# Exploring a nanobody interface with a Roadblock/LC7 protein

The target is a Roadblock/LC7 domain-containing protein from a Gemmatimonadales bacterium.

Target sequence: MSPTNAVLERVTRVPGVRGSLLISGTDGLVVAERLMDGIDGRAIAALAANLIQRLVRATAGAGMRIPTFVHLRGNTGSVLAAPGRNDLVLVALAGVDANLGLARVEMLDAVGRLA

Starting nanobody, numbered sequentially along the chain like the target: QVQLVESGGGLVQPGGSLRLSCAASGFTFSDAEMNWYRQVPGQGLEWVTSITITGTTHYADSVKGRFTVSRDNPKSTVSLQMNSLKPEDTGVYYCMAYLVDFPGEDHWGQGTQVTVSS

In silico complex, binder last:
């Protein structure tokens, strides 16, 4: 198993995480994915890339650093994102009762290893 | 200012019980997932248990069936009941609050020592 796929497997095994992706932040292309059935990886990647790009522009305009972790809470769950080096963004989809604290720890560790 | 203060640690014999408590302030407690981690001597931090904002609990396999996490939102406390303690449970136990509001951040207490020894 490649190091990228092993990282995605570890993140996805966090209770309540329904899938994870590694994407290009600039163009939203999926580099790797591990998703449950019925999840549209391309749509999630496009959403995550768009949001990260907007945060980069907003923080640069304000003289601020981009956050190392982003949590978007919705009605049916959450999208979690950890920007890494080399234009990579690690993304996870979490259900409403997911173990979010563990997901954050695992995602930050994972993105640090891939850099 | 976020503060988390753990208490209830101590020395106990194998097979014994302890109850840890974590008092929280400086944030909306009901909007935080609460977690317990432990640091075993010579090892890194190990996740022990979580309780979500809706009360759903998750446990590491090594403690499942022996440990019970609970929260009291009006009192801003999370508790960890530890039964059937083993020498392997020895470590510093940390309370961690994961704040679910954007951008998603964790905050850590200072820890409380638990020692399981004859």
């Amino acid at each position: 198993m490649s190091p990228t796929n092993a990282v995605l497997e570890r993140v996805t095994r966090v209770p309540g995480v329904r899938g994870s992706l590694l994407i290009s932040g600039t163009d939203g292309l999926v580099v790797a994915e591990r998703l449950m059935d019925g999840i549209d990886g391309r749509a999630i990647a496009a959403l995550a890339a768009n949001l990260i790009q907007r945060l980069v522009r907003a923080t640069a305009g304000a003289g601020m650093r981009i956050p190392t972790f982003v949590h978007l809470r919705g009605n049916t769950g959450s999208v979690l994102a950890a920007p890494g080096r080399n234009d990579l963004v690690l993304v996870a989809l979490a259900g409403v009762d997911a173990n979010l604290g563990l997901a954050r720890v695992e995602m930050l560790d994972a993105v640090g290893r891939l850099a | 200012q976020v503060q988390l203060v753990e208490s209830g640690g101590g020395l106990v014999q194998p097979g014994g019980s302890l109850r840890l408590s974590c008092a929280a302030s400086g944030f909306t407690f009901s909007d935080a997932e609460m977690n317990w981690y432990r640091q075993v001597p010579g090892q890194g931090l190990e996740w022990v248990t979580s309780i979500t904002i809706t009360g759903t609990t998750h446990y590491a396999d090594s403690v499942k069936g022996r440990f019970t996490v609970s929260r009291d939102n009006p009192k801003s406390t999370v508790s960890l009941q530890m039964n059937s303690l083993k020498p392997e449970d020895t470590g510093v136990y940390y309370c961690m609050a994961y704040l679910v509001d954007f951008p998603g951040e964790d905050h850590w207490g200072q820890g409380t020592q638990v020692t399981v020894s004859s």

All structures here are computer models, and every effect on binding is predicted from them rather than measured.

## 1. D106S

What does the replacement D106S in the binder's CDR3 do?

Result: It is predicted to improve binding and is carried forward. Asp106 forms a salt bridge with the target's helical Arg104, whereas serine only rests against that residue. Giving up a salt bridge would normally be a cost, so the contacts do not explain the gain.

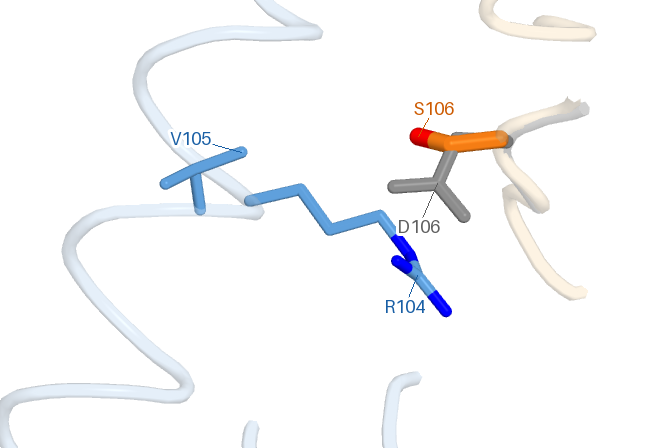
D106S beside target Arg104 and Val105, with the old side chain gray, the new one orange and target residues blue. Throughout, dashed lines are the polar contacts of just the one model drawn; some don't hold up in repeat predictions, and the text doesn't count them.

## 2. E33L and Y98E

How does the best design so far respond to E33L in CDR1 with Y98E in CDR3?

Result: The mutant ranks far lower, and its position on the target is uncertain. Glu33 hydrogen-bonds to the backbone of target Leu100 and Gly101, which a leucine side chain cannot do. Tyr98 lies against target Phe69, His71, Leu100, Gly101 and Arg104 and hydrogen-bonds to His71. Glutamate lacks that broad ring, so either replacement could be responsible.

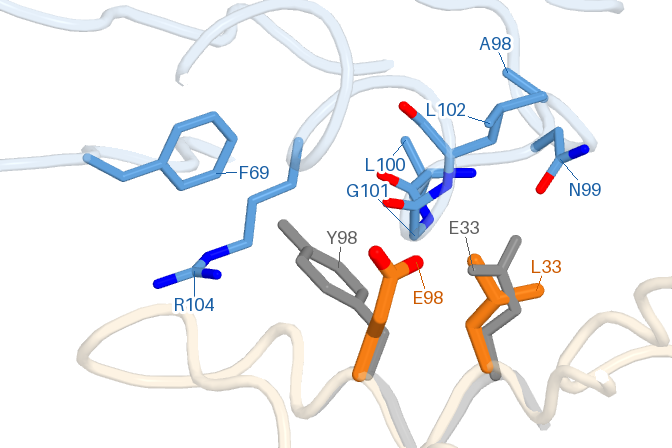
Y98E and E33L, laid onto the earlier design's pose, near target Phe69, Ala98 to Leu102 and Arg104.

## 3. E33W and S106E

What follows from E33W in CDR1 and S106E in CDR3?

Result: The calculation strongly disfavors the pair, and no reliable complex emerges. Tryptophan puts a bulky ring where Glu33 bonds to the target backbone, while glutamate brings length and negative charge beside target Arg104. Their effects cannot be separated.

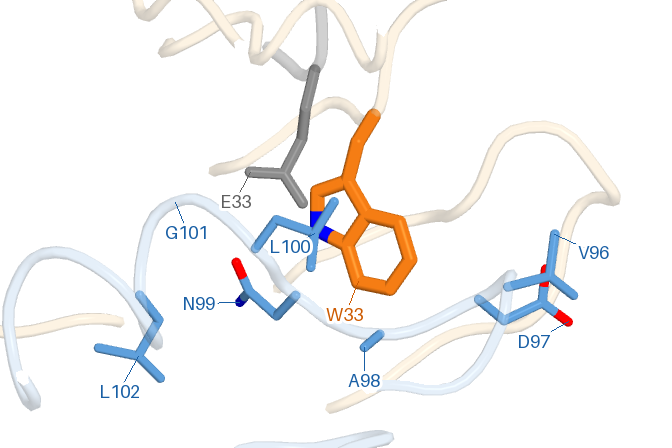
E33W beside the target stretch from Val96 to Leu102.

## 4. H58K

What happens with H58K in CDR2?

Result: This replacement is predicted to weaken binding greatly. His58 sits against target Pro15 and Asn99 and hydrogen-bonds to the backbone of Asp97, all in loops. With lysine the binder has no dependable placement, perhaps because a flexible chain cannot match the compact ring's fit.

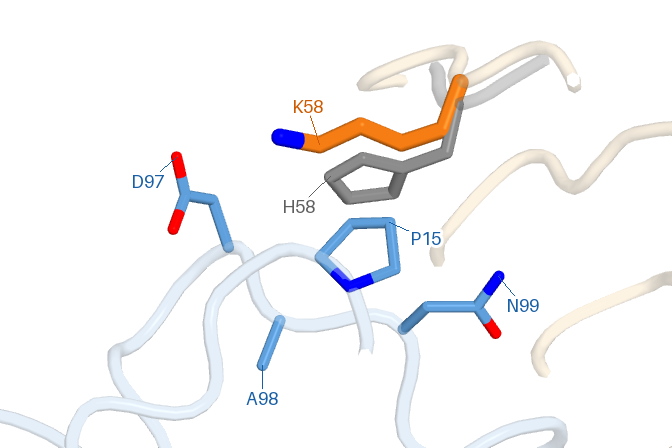
H58K near target Pro15, Asp97, Ala98 and Asn99.

## 5. P103T

How does P103T in CDR3 compare with the best design so far?

Result: It underperforms in silico. Pro103 makes a backbone-to-backbone hydrogen bond with His71 on a target strand, while threonine merely grazes Phe69. The binder's Phe102 takes over that bond, and its Val100 loses a backbone bond to His71, suggesting that the loop shifts.

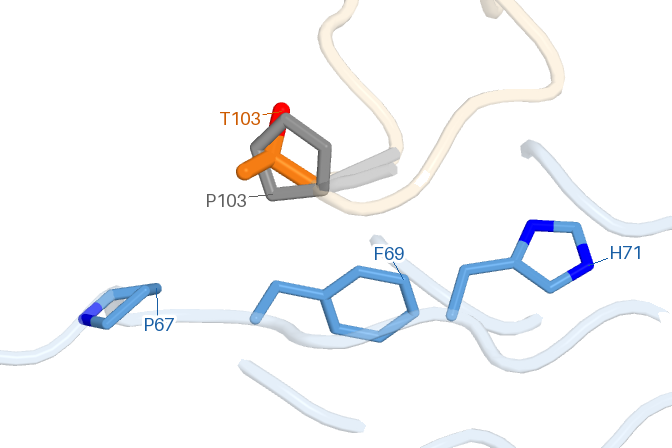
P103T near target Pro67, Phe69 and His71.

## 6. N35L and V100M

What is the effect of N35L in CDR1 together with V100M in CDR3?

Result: The pair is predicted to strengthen binding greatly, and both join D106S in the best design so far. Asn35 hardly reaches the target, but leucine settles against helical Gly101 and Leu102. Val100 touches target Arg73 and bonds to His71 through its backbone; methionine lacks that bond but lies against His71, Arg73 and Leu100. The binder's Pro103 also gains contact with Pro67. Fuller nonpolar packing probably helps, though neither replacement can be credited alone.

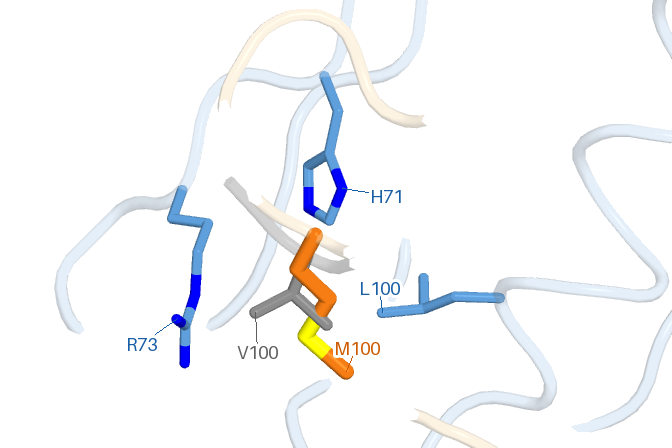
V100M beside target His71, Arg73 and Leu100.

## 7. S50G and S106L

How do S50G in CDR2 and S106L in CDR3 fare?

Result: The mutant ranks lower. Glycine gives up Ser50's hydrogen bond to target Asn99. Ser106 hydrogen-bonds to target Arg104 in the best design so far, and leucine keeps only the packing. The binder's Thr52 also loses its bond to Asp97, and Pro103 trades its His71 backbone bond and Pro67 contact for packing against Phe69 and His71. The lost hydrogen bonds are a plausible cause.

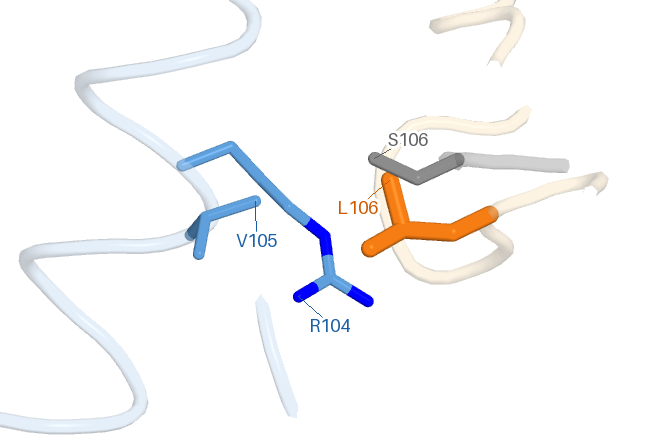
S106L beside target Arg104 and Val105.

## 8. L35N and T54R

What comes of L35N in CDR1 combined with T54R in CDR2?

Result: The combination is predicted to impair binding. Restoring asparagine reduces Leu35's packing on target Gly101 and Leu102 to a faint touch on Asn99 and Gly101. Arginine exchanges Thr54's hydrogen bond to target Asp97 for packing along Val96 and Asp97, and the binder's His58 loses its bond to the Asp97 backbone. Either site could account for the decline.

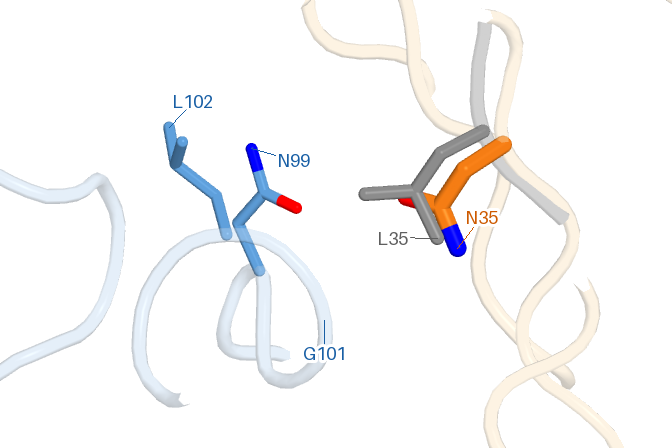
L35N near target Asn99, Gly101 and Leu102.

## 9. S106R

What does S106R do in CDR3?

Result: It underperforms badly in silico, leaving the binding mode unresolved. Ser106 packs against and hydrogen-bonds to target Arg104. An arginine here would bring both bulk and a like charge toward that residue, which probably suits it poorly.

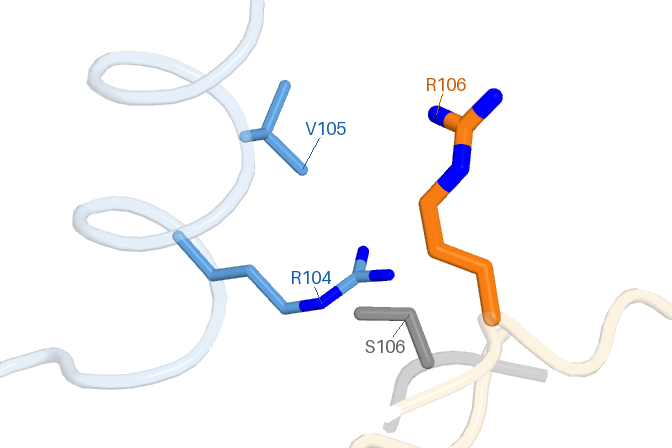
S106R beside target Arg104 and Val105.

## 10. L35M

How does L35M in CDR1 affect the design?

Result: The mutant ranks far lower. Methionine touches target Gly101 and Leu102 just as leucine does, so the contacts offer no explanation. Leucine's branched, less flexible shape may fit better; being nonpolar does not appear to be enough.

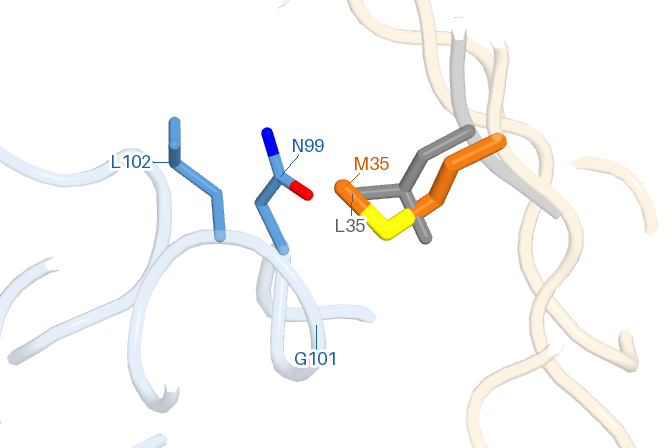
L35M near target Asn99, Gly101 and Leu102.

## 11. S106Y

What is the outcome of S106Y in CDR3?

Result: The calculation strongly disfavors it and gives no trustworthy arrangement of the two proteins. Tyrosine retains a hydroxyl but holds it much farther out than the serine that bonds to target Arg104. Aspartate, arginine and tyrosine each rank below serine as the only difference, suggesting a preference for a very small side chain.

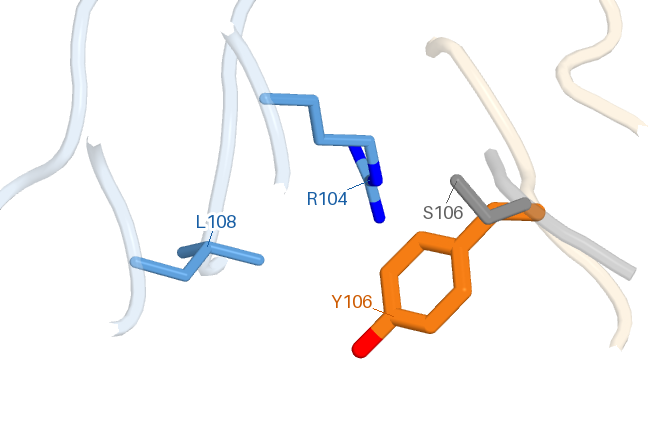
S106Y near target Arg104 and Leu108.

## 12. G104Q

What happens when CDR3 receives G104Q?

Result: It is predicted to impair binding severely. The binder's Gly104 hydrogen-bonds through its backbone to target Arg104, whereas glutamine lies against His71 instead. Elsewhere, binder Thr52 loses its bond to Asp97, Met96 leaves Gly101 and Tyr98 leaves Phe69. Glycine may permit a loop shape that supports the wider interface.

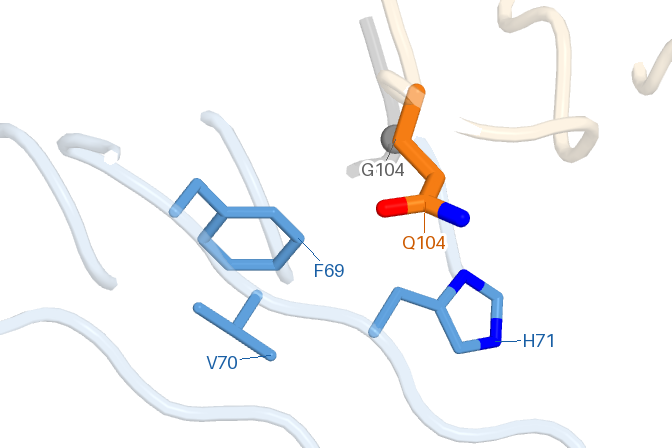
G104Q near target Phe69, Val70 and His71.

## 13. L35P and P103R

How does a mutant with L35P in CDR1 and P103R in CDR3 compare?

Result: It ranks lower. Proline at 35 makes no lasting contact where leucine meets target Gly101 and Leu102. Arginine at 103 only brushes target Phe69, giving up the Pro67 contact and the His71 backbone bond. The binder's Phe102 picks up that bond and reaches Leu72, while Met96 leaves Gly101. Lost packing at either site may outweigh those gains.

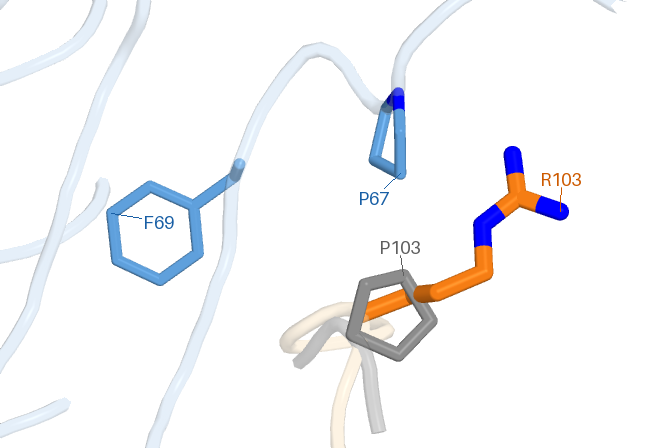
P103R near target Pro67 and Phe69.

## 14. H58E

What does H58E in CDR2 do?

Result: This replacement is predicted to weaken binding greatly, and the binder cannot be placed with confidence. It removes the ring that meets target Pro15, Asn99 and the Asp97 backbone. Since lysine also fares poorly, histidine's shape and hydrogen bonding probably matter more than charge of either sign.

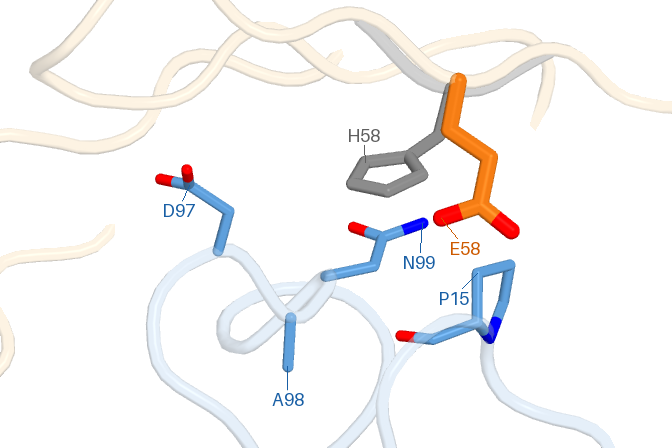
H58E, laid onto the earlier design's pose, near target Pro15 and Asp97 to Asn99.

## 15. M96F and P103T

What follows from M96F and P103T, both in CDR3?

Result: The pair underperforms heavily in silico, with no well-defined complex. Met96 rests on target Gly101, where a rigid ring might crowd the helix. Threonine replaces the proline that meets target Pro67 and His71. P103T alone was less damaging, but in an earlier design, so the role of M96F remains uncertain.

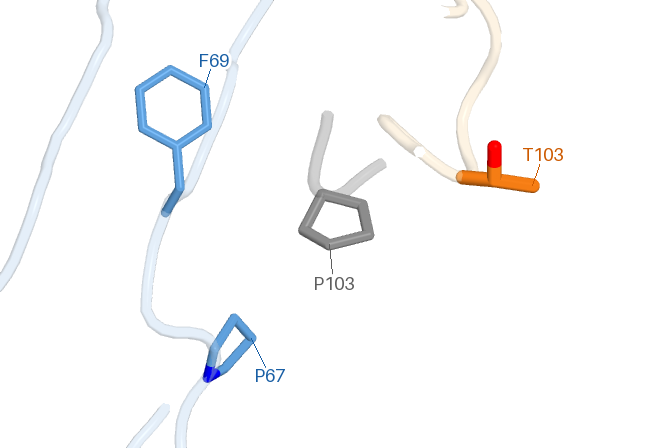
P103T, laid onto the earlier design's pose, near target Pro67 and Phe69.

## 16. E105W

How does E105W in CDR3 fare?

Result: The mutant ranks far lower, and its docking is unclear. Glu105 makes only glancing contact with target Arg104, which does little to explain so large an effect. Tryptophan may disturb the loop or remove a useful long-range attraction.

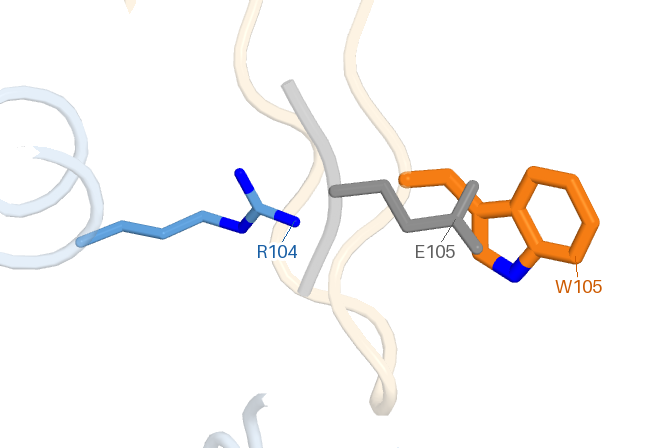
E105W, laid onto the earlier design's pose, beside target Arg104.

## 17. T54R and P103I

What is the effect of T54R in CDR2 with P103I in CDR3?

Result: The calculation favors the pair, and both are kept. Arg54 again trades a hydrogen bond for packing on target Val96 and Asp97. Isoleucine preserves proline's contact with target Pro67, while the binder's Phe102 takes over the His71 backbone bond and gains Leu72; Met96 leaves Gly101.

Threonine and arginine at 103 shift the same bond without packing on Pro67, so a nonpolar side chain may be what makes the shift tolerable. Neither replacement is tested alone, but this outcome suggests L35N was the likelier liability in mutant 8.

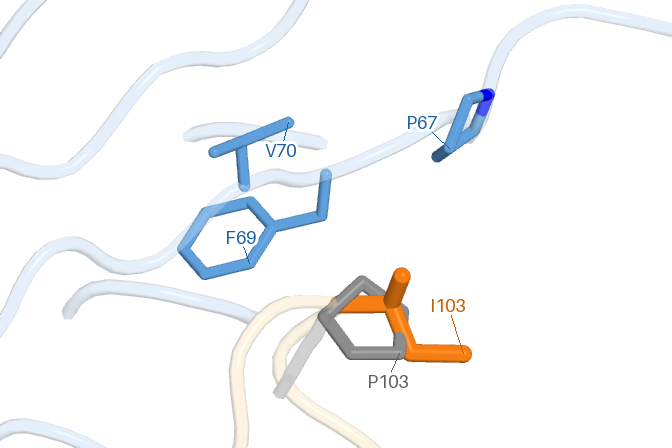
P103I near target Pro67, Phe69 and Val70.

## What the predictions favor for this target

Mutant 17 is the best overall. It carries N35L, T54R, V100M, P103I and D106S, ranks far higher than the start and has a confidently modelled interface.

Final sequence: QVQLVESGGGLVQPGGSLRLSCAASGFTFSDAEMLWYRQVPGQGLEWVTSITIRGTTHYADSVKGRFTVSRDNPKSTVSLQMNSLKPEDTGVYYCMAYLMDFIGESHWGQGTQVTVSS

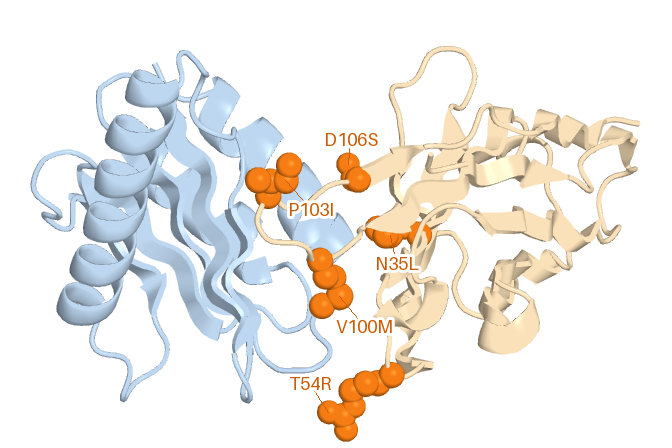
The final complex, with the target pale blue, the binder pale orange and side chains that differ from the start as orange spheres.

At the target's Asp97–Asn99 loop, the predictions favor keeping the binder's small hydrogen-bonding Ser50, Thr52 and Thr56, plus the His58 ring, with Arg54 accommodated alongside. At the start of the following helix, they favor Glu33 bonding to the backbone and a branched, nonpolar Leu35 against Gly101.

Around the target's His71 strand, the preferred design uses aromatic Tyr98 and Phe102, nonpolar Met100 and a backbone hydrogen bond, with nonpolar Ile103 against Pro67. Beside target Arg104, it keeps Gly104, Glu105 and a small, polar Ser106.

The predictions argue against lysine or glutamate at 58, methionine at 35, threonine at 103, glutamine at 104, tryptophan at 105 and larger side chains at 106. Replacing Glu33, Ser50, Met96 or Tyr98 also looks risky, although each is changed only alongside another residue.